Researcher: The target is a Nif11 domain-containing protein from Spirochaeta isovalerica.

Target sequence: MKNFIDFIIDAAKDSKLSDEFSSHVNESSHQTISSWFKEKGYDVHENECKKIIDNKDSLSSKNLGLYPY

Starting minibinder: SSKYAEKFAAEIKKILDENAPKEIAKELIKALEKYAGKLSKKELDALHNGIYIELLVKADEEEDPEKKKQLNDAVKKVDAAFAALD

Modelled complex:
């Protein structure tokens, strides 16, 4: 199963996947995000999802789609 | 190209799995130097984000204060290495 590093490369190439991720990071709990990752085929646990949410402002917005224009 | 991004991603996973906290930054920076010229800015930013989160998770999971500090220091060293690429 793919992990978060695999996901971030796939999302860099897939705007739909990146947009879904950005929506989840902004609107969903870490439990919901973890379930979404599993549904998509990625092994990203709740504690990692919490880190992603807590540090979203430190991540590159271009790769997360947080400011799509 | 995307094949180099996948190769670097595979190396990142191996480095994180197989190295002690005190060696992780050095090994990641060595791998970055190997691949940086072959990757787009978008690919580099994506991989930087991946490394950043994985190191923070490892630091949280680490109970030994010295190893935890080494992992948090690794974040800083890796951030500086990516910043140096312009």
């Amino acid at each position: 199963m793919k992990n978060f590093i695999d996901f971030i490369i796939d999302a860099a190439k897939d705007s739909k996947l990146s947009d879904e991720f950005s929506s989840h990071v902004n609107e969903s709990s870490h439990q919901t995000i973890s379930s979404w990752f599993k549904e998509k085929g990625y092994d990203v646990h709740e504690n990692e999802c919490k880190k992603i949410i807590d540090n979203k402002d430190s991540l590159s917005s271009k790769n997360l789609g947080l400011y799509p224009y | 190209s995307s094949k180099y991004a996948e190769k670097f991603a595979a190396e990142i996973k191996k480095i994180l799995d197989e190295n002690a906290p005190k060696e992780i930054a050095k090994e990641l920076i060595k791998a970055l130097e190997k691949y940086a010229g072959k990757l787009s800015k978008k690919e580099l930013d994506a991989l930087h984000n991946g490394i950043y989160i994985e190191l923070l998770v490892k630091a949280d999971e680490e109970e030994d204060p010295e190893k935890k500090k080494q992992l948090n220091d690794a974040v800083k060293k890796v951030d500086a290495a990516f910043a140096a690429l312009d």

Modeller: All structures and binding effects here are computed predictions, and experiments might disagree.

Researcher: The first trial substitutes I12L and N49Y in the binder. I12 touches target I5, while N49 touches target L59 and hydrogen-bonds to the target's S60 backbone. What does the pair do to affinity?

Modeller: It lowers predicted affinity, so the starting design remains the baseline. Y49 reaches target F4, I8 and L59 but loses the hydrogen bond, and L12 has no stable contact. Binder A46 and I53 also lose packing, suggesting that tyrosine crowds its neighbours.

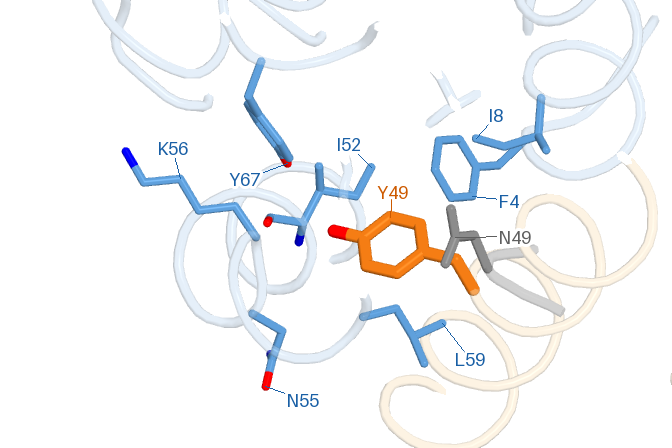
Binder N49Y near target F4, I8 and L59, with the old side chain gray, the new one orange and target residues blue. These views use one predicted model apiece and draw its polar contacts as dashes; the text follows the consensus of the predictions, so the two can differ.

Researcher: Binder L16 grazes target I5, and A46 rests on target I8. Say what L16E with A46R does to the interaction.

Modeller: It loosens the modelled interaction. R46 reaches target I8, A12 and N63, but binder K42 loses its hold on A12, and E16 finds no lasting partner. Both substitutions put charge where a nonpolar residue may fit better.

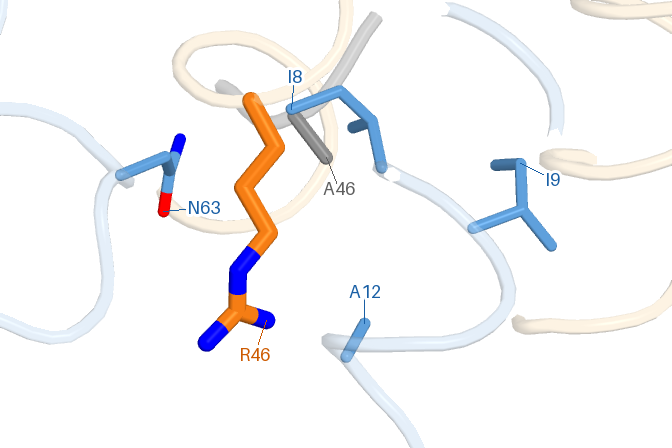
Binder A46R beside target I8, A12 and N63.

Researcher: In binder helix 3, I53 sits against target F4, I52 and L59, and E54 against target I5, near E48. Is the I53V, E54P variant predicted to bind more strongly?

Modeller: No, it is expected to bind far more weakly. The packing partners persist, so contacts alone don't explain it. Proline probably strains the helix, and valine may underfill the hydrophobic site.

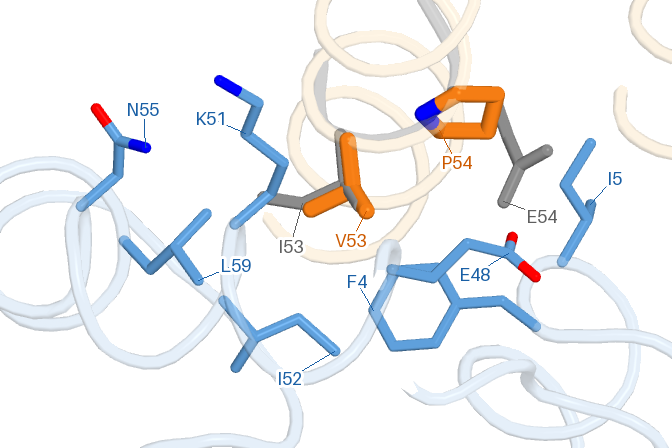
Binder I53V and E54P with target F4, I5, I52 and L59.

Researcher: What do E54D and E61Q do to affinity? Binder E54 touches target I5, and E61 hydrogen-bonds to target N47.

Modeller: They lower it in the prediction. The shorter D54 loses target I5 yet stays near the like charge of target E48, while Q61 only brushes N47. Binder I12 also leaves I5, so reduced packing may be responsible.

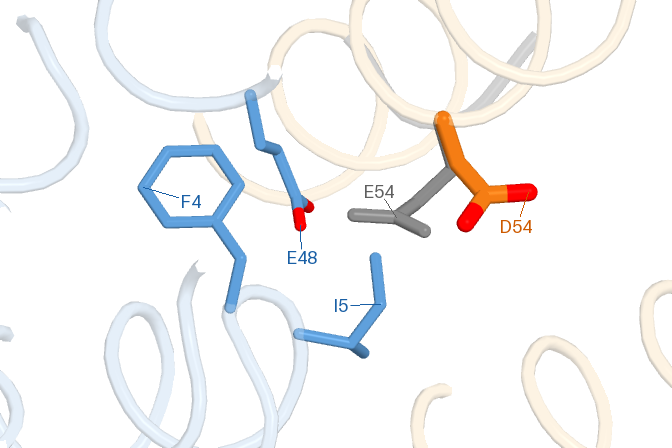
Binder E54D near target I5 and E48.

Researcher: Binder I53 contacts target F4, I52 and L59, and L56 contacts target K51 and N55. Say what I53L with L56I does to the interaction.

Modeller: It greatly loosens the predicted interaction. L53 trades target L59 for K51, I56 loses N55, and binder Y52 comes off L59. These substitutions only rearrange branching, so shape seems to matter beyond hydrophobicity.

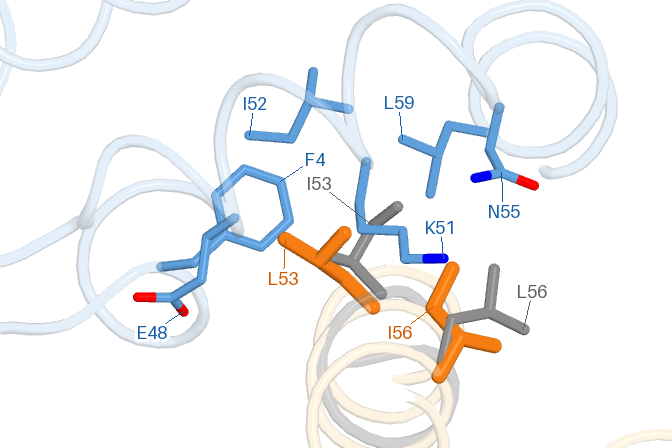
Binder I53L and L56I with target F4, K51, N55 and L59.

Researcher: Binder K42 touches target A12 and hydrogen-bonds to its backbone, while E54 lies by target I5 and E48. Is the K42R, E54Q variant predicted to bind more strongly?

Modeller: No, modelled binding is weaker. Q54 replaces a charge repulsion with a hydrogen bond to target E48, but R42 merely skims target A11, A12 and N63. Losing the A12 anchor may outweigh that gain.

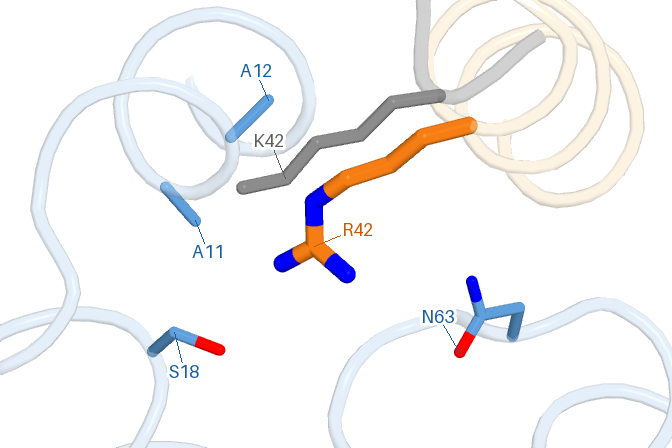
Binder K42R near target A11, A12 and N63.

Researcher: Binder E6 forms a salt bridge with target K13, and I53 meets target F4, I52 and L59. What do E6I and I53V do to affinity?

Modeller: Computed affinity falls sharply. I6 loses the bridge and only grazes target I9. V53 keeps its partners but may fit loosely. Both trials with V53 fare badly, though neither isolates it.

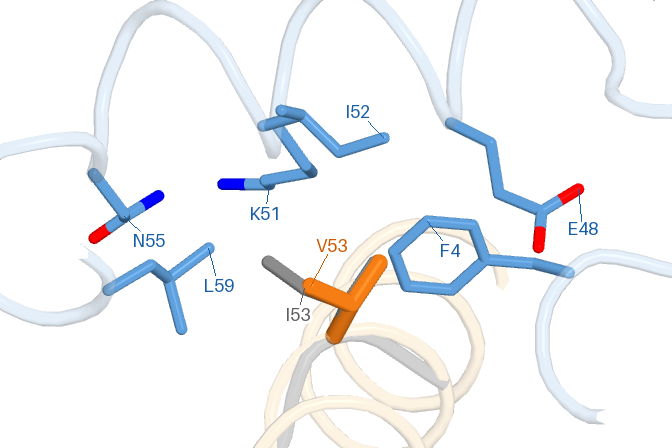
Binder I53V among target F4, I52 and L59.

Researcher: Binder A46 touches target I8, and G50 scarcely reaches target F4, I5 and I8. Say what A46F with G50Y does to the interaction.

Modeller: It tightens the predicted interaction, and both substitutions enter the baseline. F46 covers target I8, A11, A12, S18 and G65, while Y50 lies against F4, I5 and I8. Binder K42 shifts its hydrogen bond to target S18. The rings probably fill space that the small residues leave empty, though their contributions can't be separated here.

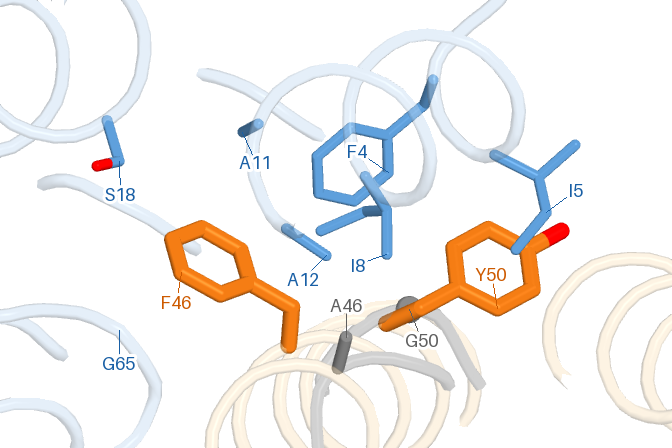
Binder A46F and G50Y with target F4, I5, I8, A12 and S18.

Researcher: In this baseline, binder E6 brushes target I9 and K13, and H48 rests on target L64. Is the E6R, H48L variant predicted to bind more strongly?

Modeller: No, predicted binding is much weaker. R6 contacts I9 but brings positive charge near K13, and L48 hardly reaches L64. Repulsion, lost packing or both could be responsible.

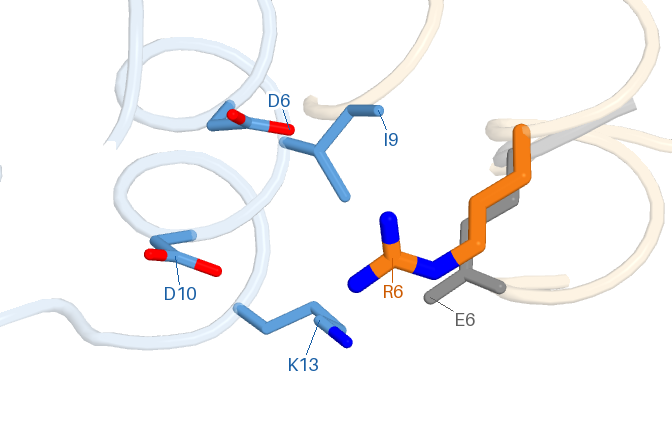
Binder E6R near target I9 and K13.

Researcher: Binder L47 leans on target I8, and L56 on target K51 and N55. What do L47V and L56K do to affinity?

Modeller: They lower computed affinity substantially. V47 only skims target I8 and I9, while K56 loses N55 and sits against another lysine, K51. Both leucines seem to supply packing that these replacements cannot.

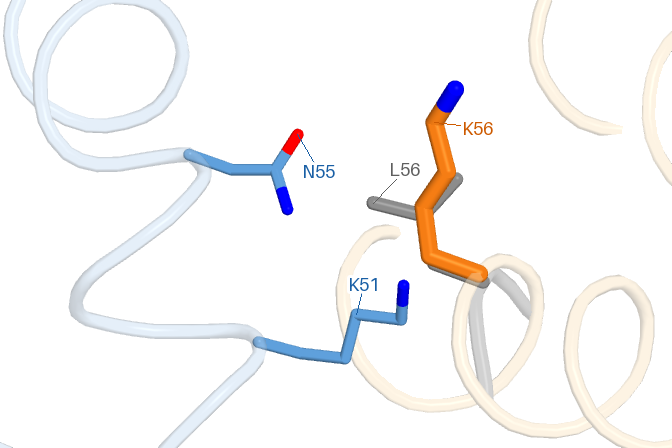
Binder L56K beside target K51 and N55.

Researcher: Binder S2 grazes target K13, and I53 now contacts target F4, E48, K51, I52 and L59. Say what S2Q with I53D does to the interaction.

Modeller: It loosens the modelled interaction severely. No reliable bound arrangement emerges, so new contacts can't be assigned. Burying a carboxylate among hydrophobic residues, near target E48, is the likely problem.

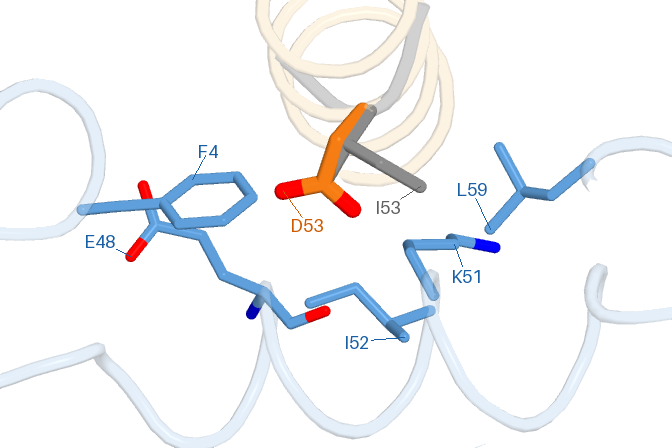
Binder I53D overlaid on the baseline pose, with target F4, E48, I52 and L59.

Researcher: Binder F46 spans target I8, A11, A12, S18 and G65, and L56 touches target K51 and N55. Is the F46I, L56E variant predicted to bind more strongly?

Modeller: No, it is expected to bind much more weakly. I46 loses S18 and G65. E56 loses N55 and touches K51 without a salt bridge. Opposite charge apparently doesn't compensate for reduced packing.

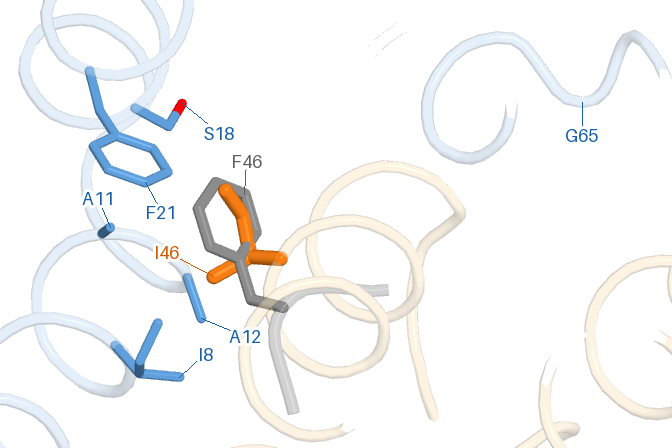
Binder F46I with target I8, A11, A12 and S18.

Researcher: What do K42M and F46T do to affinity? Binder K42 touches target A12 and hydrogen-bonds to target S18, both also contacted by F46.

Modeller: Predicted affinity drops steeply. M42 moves to target S15, losing the hydrogen bond. T46 keeps target I8 and A12 and hydrogen-bonds to N63, but covers less surface. Binder H48 and N49 also release target L64, so several losses probably add up.

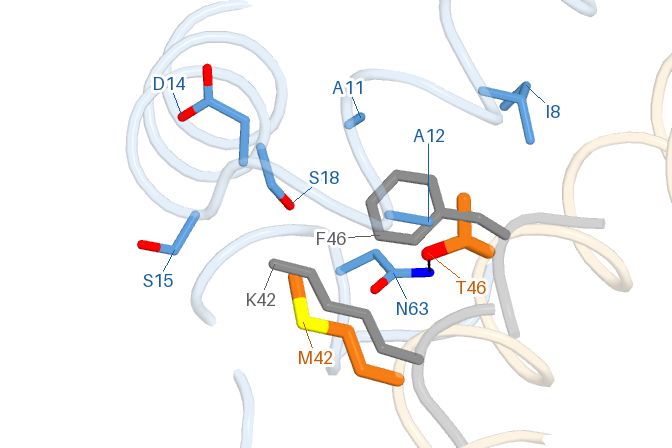
Binder F46T and K42M with target I8, A12, S15 and N63.

Researcher: Binder N49 now touches target I8 and L64 and hydrogen-bonds to the L64 backbone, while E61 hydrogen-bonds to target N47. Say what N49T with E61I does to the interaction.

Modeller: It tightens the computed interaction, and both substitutions join the baseline. T49 only brushes target I8, L59 and L64, I61 has no stable contact, and both hydrogen bonds disappear. Binder F46 gains target F21, perhaps by settling deeper, but the contacts don't clearly explain the gain.

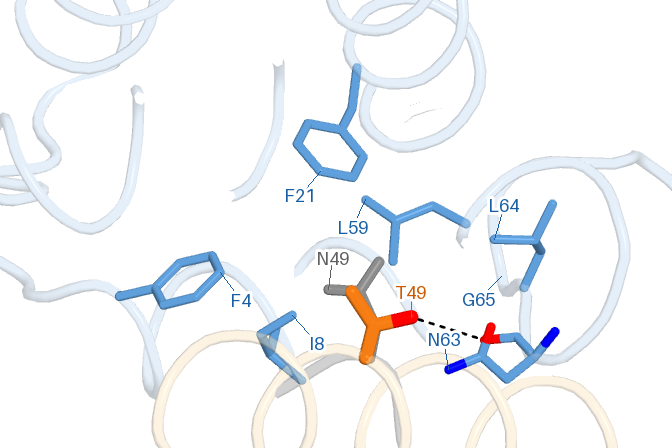
Binder N49T near target I8, F21, L59 and L64.

Researcher: Binder K41 has no lasting target contact, whereas I53 nestles among target F4, E48, K51, I52 and L59. Is the K41N, I53W variant predicted to bind more strongly?

Modeller: No, modelled binding is far weaker, with no dependable placement of the binder. Tryptophan is probably too bulky for this site, although K41N may contribute.

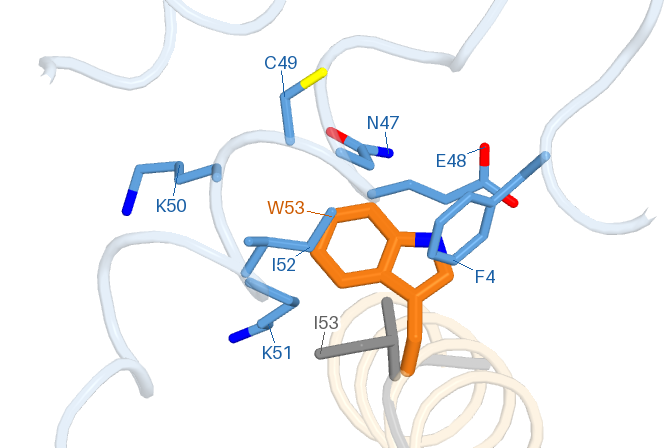
Binder I53W overlaid on the baseline pose, with target F4, E48, K51 and I52.

Researcher: Binder E6 grazes target I9, and F46 contacts target I8, A11, A12, S18 and F21. What do E6K and F46A do to affinity?

Modeller: They lower predicted affinity. K6 rests on I9, but A46 retains only A12, and binder K42 loses target A12 and S18. The ring may both fill this site and help position K42.

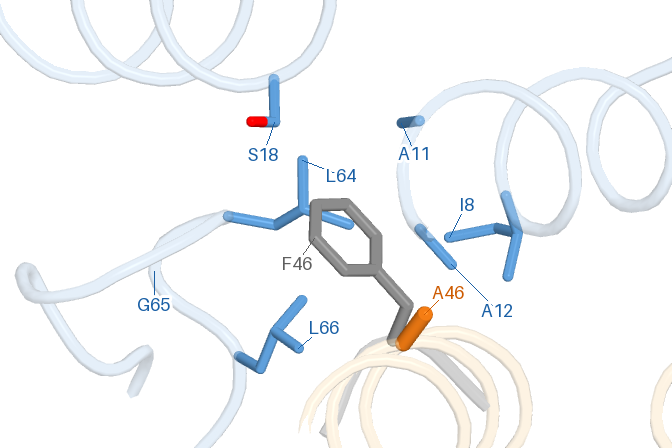
Binder F46A with target I8, A11, A12 and S18.

Researcher: Binder E6 lightly touches target I9, and L47 sits against target I8. Say what E6R with L47A does to the interaction.

Modeller: It loosens the predicted interaction. R6 contacts I9 and binder E43 gains target A12, but A47 scarcely reaches I8. As with valine, shortening this leucine probably costs packing, though arginine's charge may also matter.

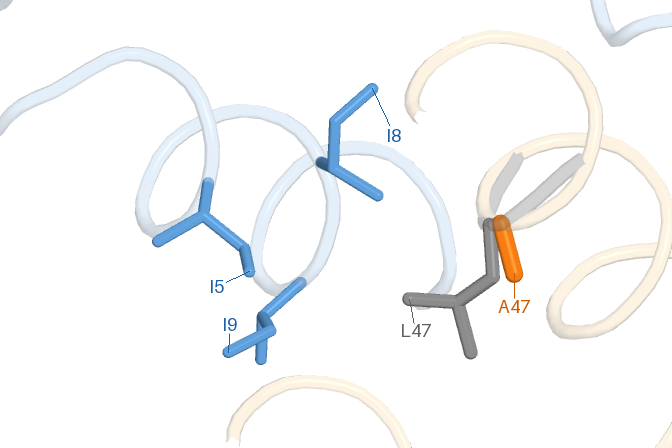
Binder L47A near target I5, I8 and I9.

Researcher: Which design comes out best overall?

Modeller: The one carrying A46F, N49T, G50Y and E61I. It is predicted to bind far better than the start, with a confidently modelled interface.

Final sequence: SSKYAEKFAAEIKKILDENAPKEIAKELIKALEKYAGKLSKKELDFLHTYIYIELLVKADIEEDPEKKKQLNDAVKKVDAAFAALD

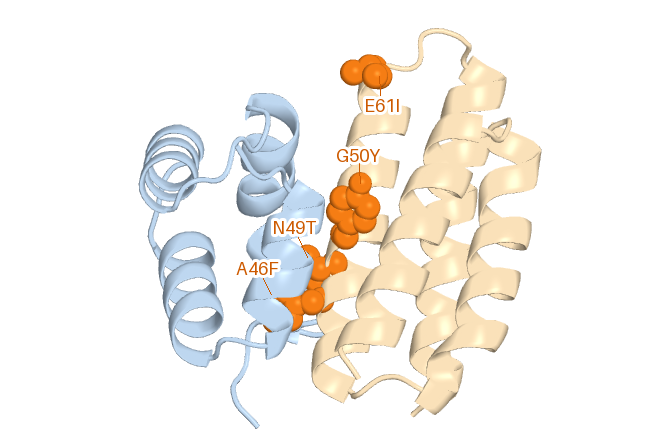
The final complex, with the target pale blue, the binder pale orange and side chains that differ from the start as orange spheres.

Researcher: What does this target want from a binder?

Modeller: The predictions favor a closely fitted hydrophobic face on binder helix 3. Aromatic F46 and Y50, with L47 alongside, cover the target helix around I8. Binder I53 fits among target F4, I52 and L59, flanked by Y52, L56 and V57. At the edges, binder K42 hydrogen-bonds to target S18, and binder D60 forms a salt bridge with target K51. T49 and I61 are favored together despite making little contact.

The predictions argue against shrinking binder residues 46 or 47, changing the size, branching or charge at 53, replacing K42, E54 or L56, and placing positive charge at 6. Every trial pairs two substitutions, so these preferences for individual positions remain inferences.